The target is a DUF4410 domain-containing protein from Bacteroidota.

Target sequence: MKHSQKLQWLFVALFFLCSATATFSQSLKSVFTDSESPLTYLGIDFTKNKLLDIGNPDDIRNRIYGSINDLTVNEPKNYDFMGAFHKSKVDNDLSAVKKSNAKININDILSTNQDDYNRLKESDIASVVKGLDLSGKSGVGFLFVYEAMRKIDKKSTAAIWATFVDMKTKKVLLTERMEVIPAGFGFRNFWASGIKKVLKEIEKNKFAEWKSKHGS

Starting minibinder: NQLKDDLNEIFDNGMLRIDDQLQAQARRQKRAAGDDSDSTEGEDKVIDALQPVVIAAEAAHDAFLASL

All structures and binding effects described here are model predictions, and none is an experimental finding.

The first trial combined N8T and L16A in the binder's first helix, and predicted affinity fell sharply. N8 had rested against the target's R63, and L16 against its E75 and N189. Threonine kept no steady contact, alanine only grazed the target's F185, R188 and N189, and the binder adopted a different pose. The smaller side chains may have left the helix poorly supported, though their effects could not be separated. The starting design remained the running best.

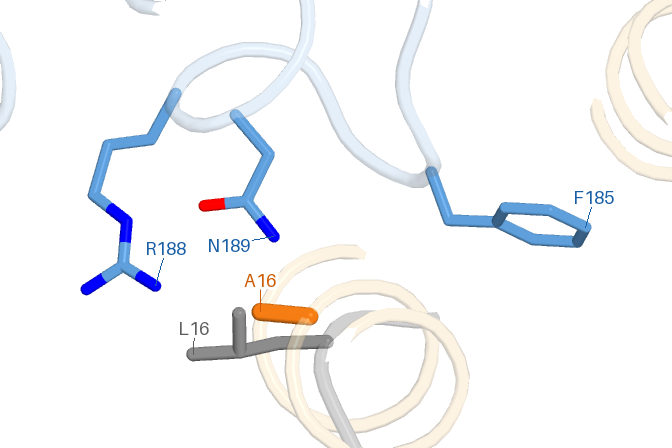
L16A near the target's F185, R188 and N189, with the old binder laid onto the new pose, the old side chain in gray, the new one in orange and target residues in blue. Each close-up shows one of several predicted models, with close polar atoms joined by dashes; the description keeps to bonds found in a majority of the models.

Trial 2 tried D5E. All told, this variant was predicted to bind about as well as the running best. The aspartate had only brushed the target's R63, and the longer glutamate found no lasting partner, so little seems to have been at stake. Elsewhere, the binder's E58 gained a hydrogen bond to the backbone of the target's F187. The substitution was not kept.

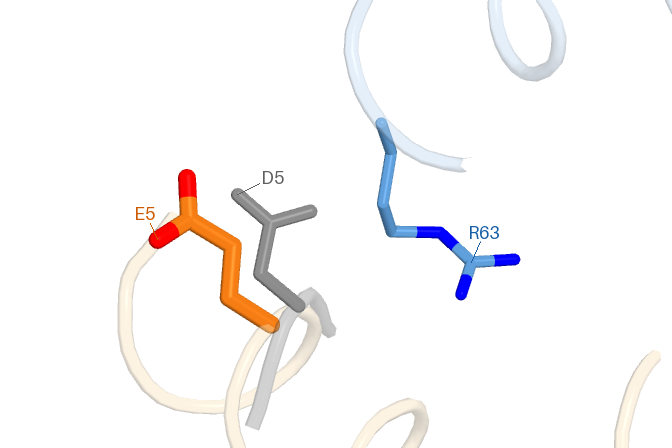
D5E beside the target's R63.

Trial 3 put I47P into the second helix. By the model's reckoning, it bound about as well as the running best. I47 had lain against the target's A183, G184 and F185. Proline gave up those contacts, and the binder's D38, L50 and Q51 lost contacts too. Proline usually disturbs a helix, which made the tolerance surprising, but new packing of the binder's D5 and E9 against the target's R63 may have compensated. I47 stayed.

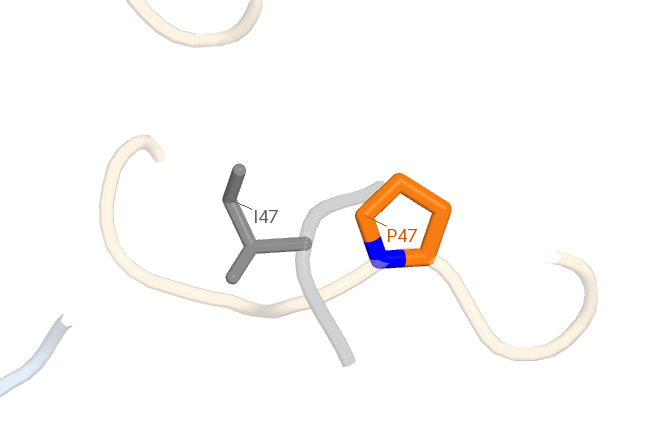
I47P, with the old binder laid onto the new pose and no target residue close enough to draw.

Trial 4 tested N8I alone, and predicted affinity dropped steeply. Isoleucine leaned on the target's R63 just as asparagine had, while the binder's I47 lost touch with the target's A183, G184 and F185. Since the previous trial had tolerated that same loss, the contacts offered no clear explanation. The substitution was discarded.

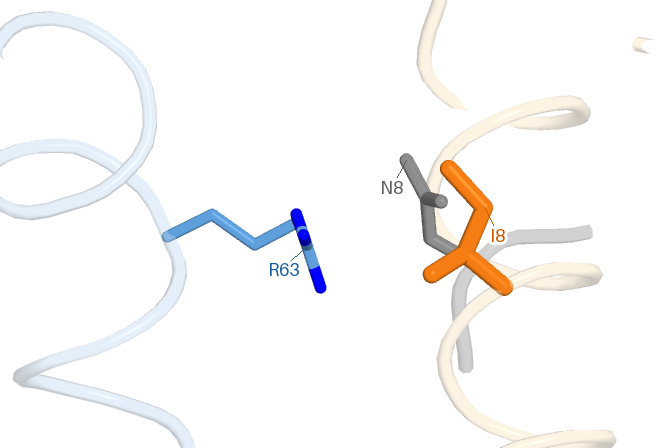
N8I beside the target's R63.

Trial 5 paired D12S with N13V in the first helix. All told, the variant was expected to bind far more weakly, and the model could not place it reliably on the target. D12 had formed a salt bridge with the target's R63, nestled against R188, and made backbone hydrogen bonds with R188 and N189. N13 had also hydrogen-bonded to R188. Serine lacks the negative charge and valine's side chain cannot hydrogen-bond, so the pair probably undid a polar anchor. Neither was kept.

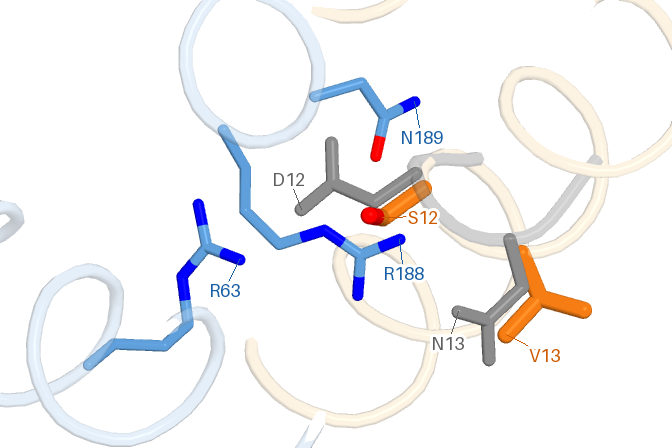
D12S and N13V near the target's R63, R188 and N189, with the variant laid onto the earlier design's pose.

Trial 6 introduced E9L and D12L. By the model's reckoning, this was a much weaker binder than the running best, again without a trustworthy pose. E9 had no steady partner at this stage, which made the loss of D12's salt bridge the likelier cause. Still, both substitutions replaced an acid with a hydrophobic side chain near the target's arginines, and both could have mattered. They were dropped.

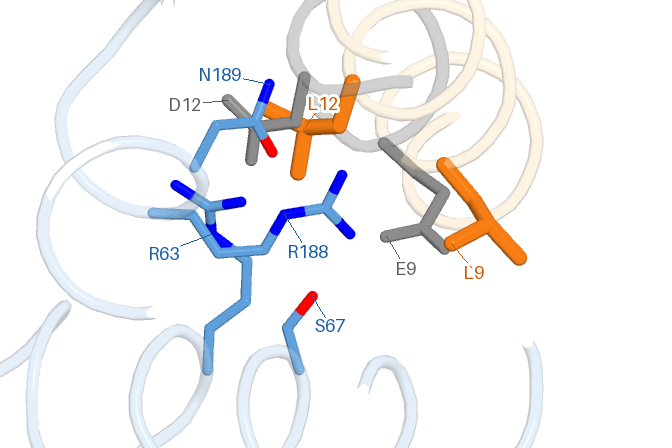
D12L and E9L near the target's R63, S67, R188 and N189.

Trial 7 combined L16P in the first helix with D38Q in the loop, and predicted affinity went far down. Proline lost leucine's packing against the target's E75 and only skimmed F185, R188 and N189. Glutamine gave up D38's packing and backbone hydrogen bond with the target's K204, and just brushed K77. The pose shifted, and although the binder's D19 gained hydrogen bonds, its N8 left the target's R63 and its D12 left R188. Proline may have distorted the helix carrying these residues, but its effect was not isolated. The running best was unchanged.

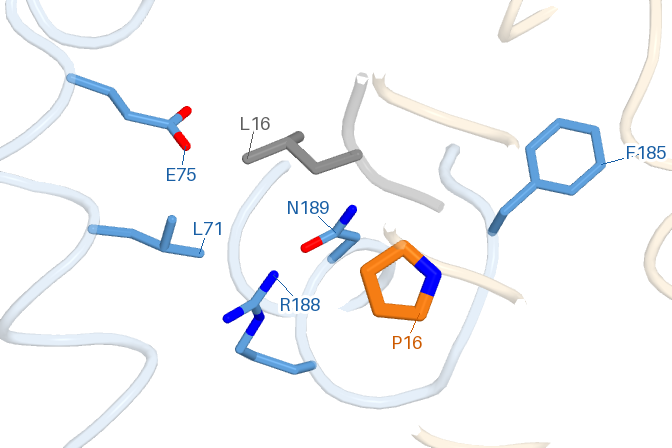
L16P among the target's L71, E75, F185, R188 and N189.

Trial 8 tried D19I in the first helix. All told, predicted binding was far weaker, and no dependable pose emerged. D19 had sat against the target's F185, so a hydrophobic replacement might have seemed a natural fit. However, this loop also offers polar backbone groups, and a branched side chain unable to hydrogen-bond may have suited them poorly. D19 was retained.

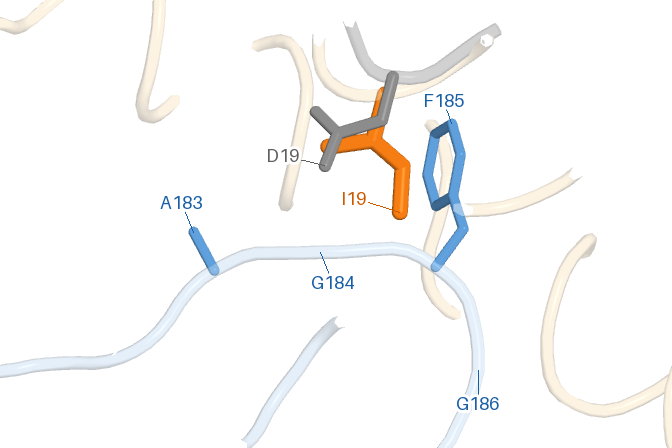
D19I near the target's A183, G184, F185 and G186, with the variant laid onto the earlier design's pose.

Trial 9 made N8Q and R17Q together. By the model's reckoning, the variant was far weaker than the running best. Q8 still touched the target's R63, but Q17 lost the salt bridge that arginine had made with the target's E75. The binder's E9 gained a salt bridge to R63, while its D5 moved against R63 and near the target's like-charged D59. Losing R17's charge was a plausible cause, but N8I had already suggested that position 8 was sensitive in its own right. Neither substitution went forward.

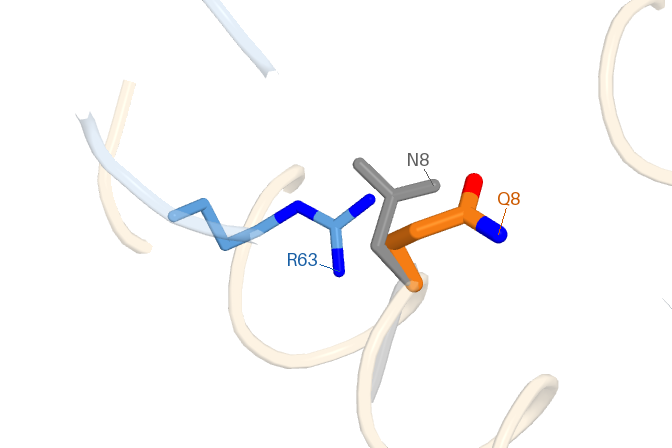
N8Q beside the target's R63.

Trial 10 paired N13D in the first helix with L50M in the second, and predicted affinity rose. Aspartate, nearly the same shape as asparagine, turned a hydrogen bond with the target's R188 into a salt bridge. Methionine lay against the target's F185, as leucine had. The binder's E9 also gained a salt bridge to the target's R63 and a hydrogen bond to S67, although D5 drew near the target's acidic D59. Better charge matching was a reasonable explanation, but neither substitution was tested alone. Both were carried forward in the new running best.

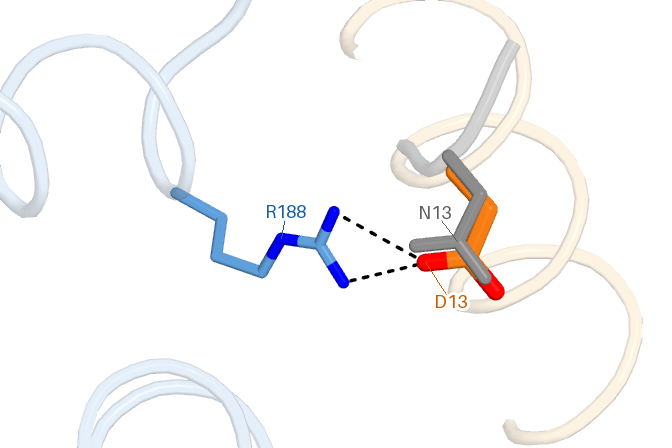
N13D beside the target's R188.

Trial 11 tested D12W on that design. All told, it was predicted to bind far more weakly, with no reliable placement on the target. Tryptophan removed the charge that had paired with the target's R63 and brought a large ring to the spot beside R188 and N189. This time position 12 had changed alone, supporting the idea that its aspartate was an anchor. D12 stayed.

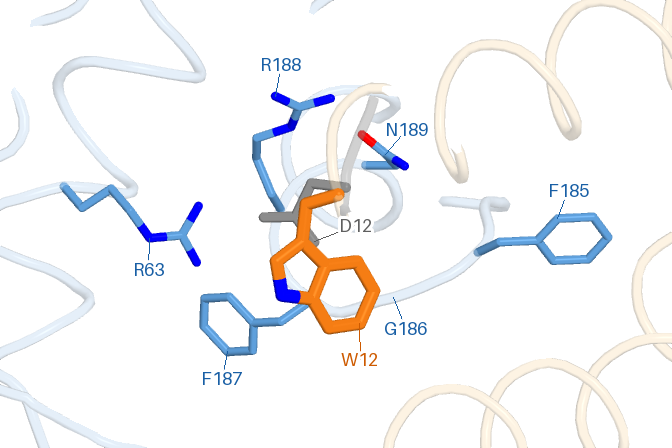
D12W near the target's R63 and residues F185 through N189, with the variant laid onto the earlier design's pose.

Trial 12 tried Q23D, farther along the first helix. By the model's reckoning, it was a weaker binder than the running best. Q23 had been hydrogen-bonded to the target's K196, which aspartate hardly reached. The binder's D38 also lost the target's K204, and its D44 lost both A183 and a salt bridge with K197. An acid facing a lysine looked attractive, but this one was probably too short to benefit. It was not kept.

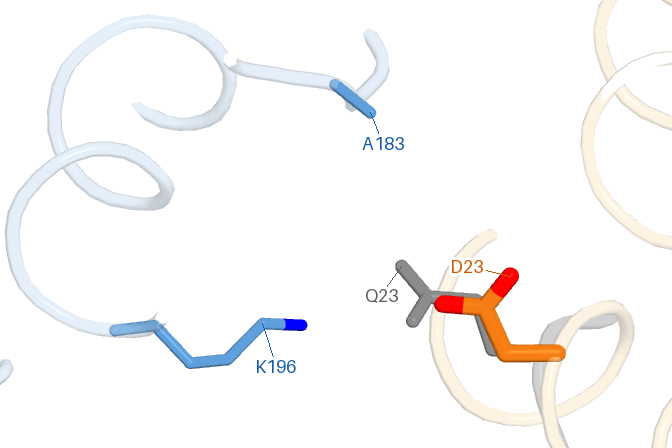
Q23D near the target's A183 and K196.

Trial 13 combined D13E with Q51H in the second helix, and predicted affinity fell a long way. Glutamate lost D13's salt bridge with the target's R188 and ended up near the target's E75, a like charge. Histidine lost Q51's hydrogen bond to the backbone of the target's G184. The binder's E9 also let go of the target's R63 and S67, and its D44 left A183. The longer acid may have put its charge in the wrong place, though Q51H could have contributed as well. Both were discarded.

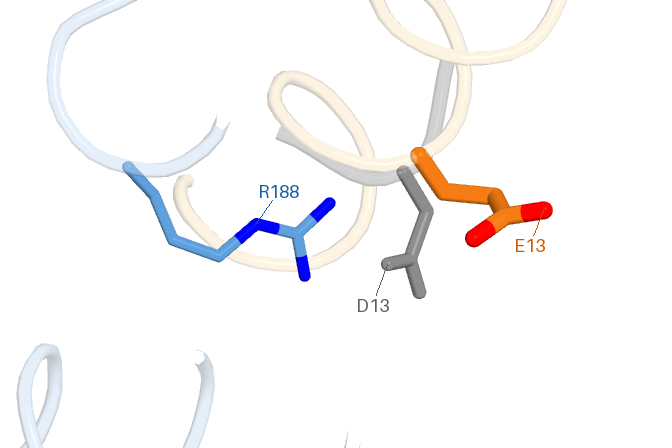
D13E near the target's R188.

Trial 14 tested D19E. All told, the variant was predicted to bind more strongly. Where aspartate had simply rested against the target's F185, glutamate lay along both G184 and F185 and hydrogen-bonded to the F185 backbone. The extra methylene apparently let the acid reach the loop while adding some packing. This also fitted the result for isoleucine, which had no polar tip to offer. D19E joined N13D and L50M in the running best.

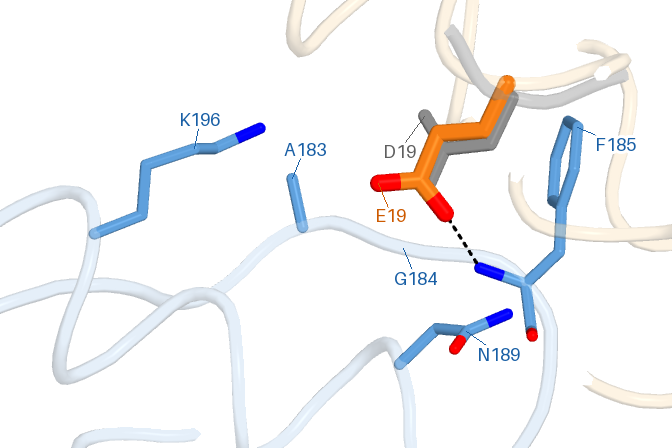
D19E among the target's A183, G184, F185, N189 and K196.

Trial 15 tried L16R. By the model's reckoning, it was about as good a binder as the running best. Arginine kept leucine's contact with the target's N189 and formed a salt bridge with E75, but the binder's R17 lost its own bridge to that residue. The binder's E19 gained a hydrogen bond to N189, while its Q23 lost the target's K196 and its D5 lost packing with R63. The gains and losses seemed to cancel, and L16 stayed.

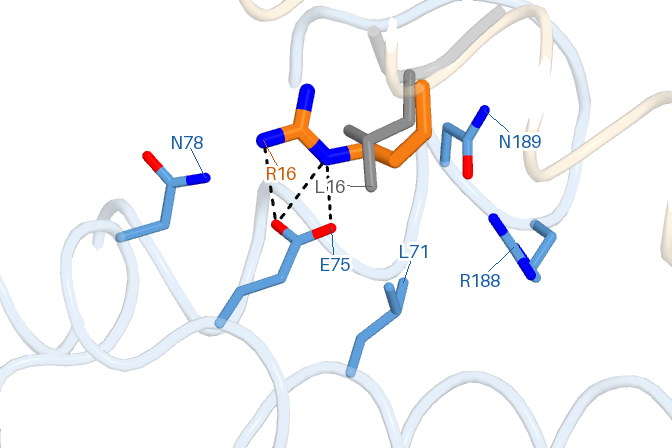
L16R among the target's L71, E75, N78, R188 and N189.

Trial 16 paired D12S with V54L in the second helix. Predicted affinity dropped sharply, and the model found no convincing pose. Serine again removed the charge facing the target's R63, while leucine added bulk where V54 had touched the target's F185. Every earlier replacement of D12 had ended the same way, so D12S was the likelier cause, and little could be learned about V54L. Neither was kept.

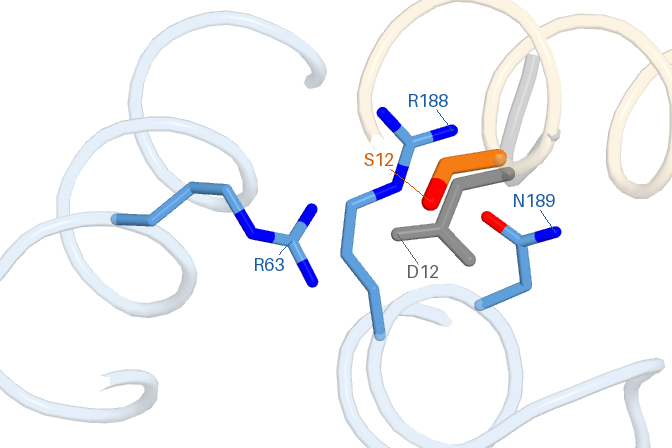
D12S near the target's R63, R188 and N189, with the variant laid onto the earlier design's pose.

Trial 17 tested L16Y. All told, predicted binding was about the same as for the running best. Tyrosine kept the contact with the target's N189, spread onto L71 and E75, and hydrogen-bonded to N78. The binder's D20 no longer sat near the like charge of E75, but its D5 and E9 lost packing against the target's R63. As with arginine, a large side chain seemed to fit here without bringing a net gain. The substitution was not adopted.

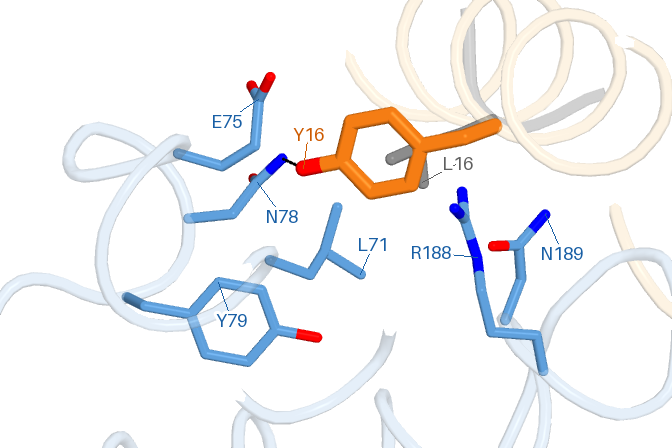
L16Y among the target's L71, E75, N78, Y79, R188 and N189.

The best design overall came from trial 14 and carried N13D, D19E and L50M. It was predicted to bind far better than the starting design, and its modelled interface was a confident one.

Final sequence: NQLKDDLNEIFDDGMLRIEDQLQAQARRQKRAAGDDSDSTEGEDKVIDAMQPVVIAAEAAHDAFLASL

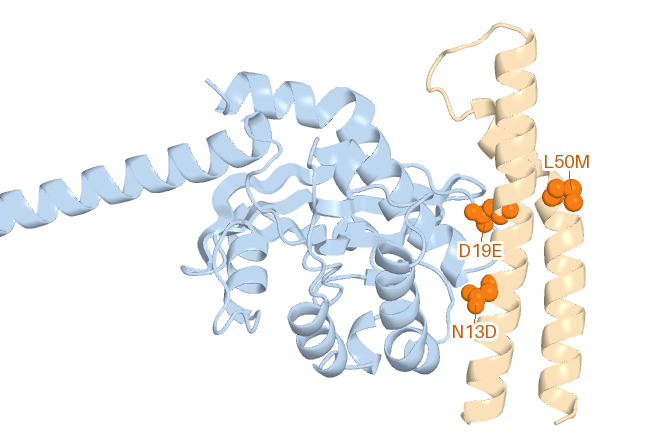
The final complex, with the target in pale blue, the binder in pale orange and the side chains that differ from the start as orange spheres.

For this target, the predictions favor a binder that presents well-placed acids to the target's R63 and R188. Aspartate at binder position 12 was the clearest requirement, as every variant carrying serine, leucine or tryptophan there lost a reliable pose. The best design supported it with E9, which bridged both arginines, and D13, which bridged R188. The predictions also favor keeping N8, for reasons the contacts did not reveal.

The other main site was the target's loop around F185. The binder's M15, L22, I47, M50 and V54 gave that ring hydrophobic company, though I47 could be replaced without a predicted cost. The loop's backbone called for polar side chains with enough reach, supplied by E19 and Q51. Around the edges, the binder's R17 met the target's E75, Q23 met K196 and D44 met K197. Position 16 accepted leucine, arginine or tyrosine about equally.

The predictions argue against removing the charge at position 12, putting isoleucine at 8 or 19, or shortening Q23 to aspartate. They also cast doubt on alanine or proline at 16, valine or glutamate at 13, glutamine at 17 and histidine at 51, although these were only tried in pairs. Above all, they favor matching a side chain's length as well as its charge to the target group it faces.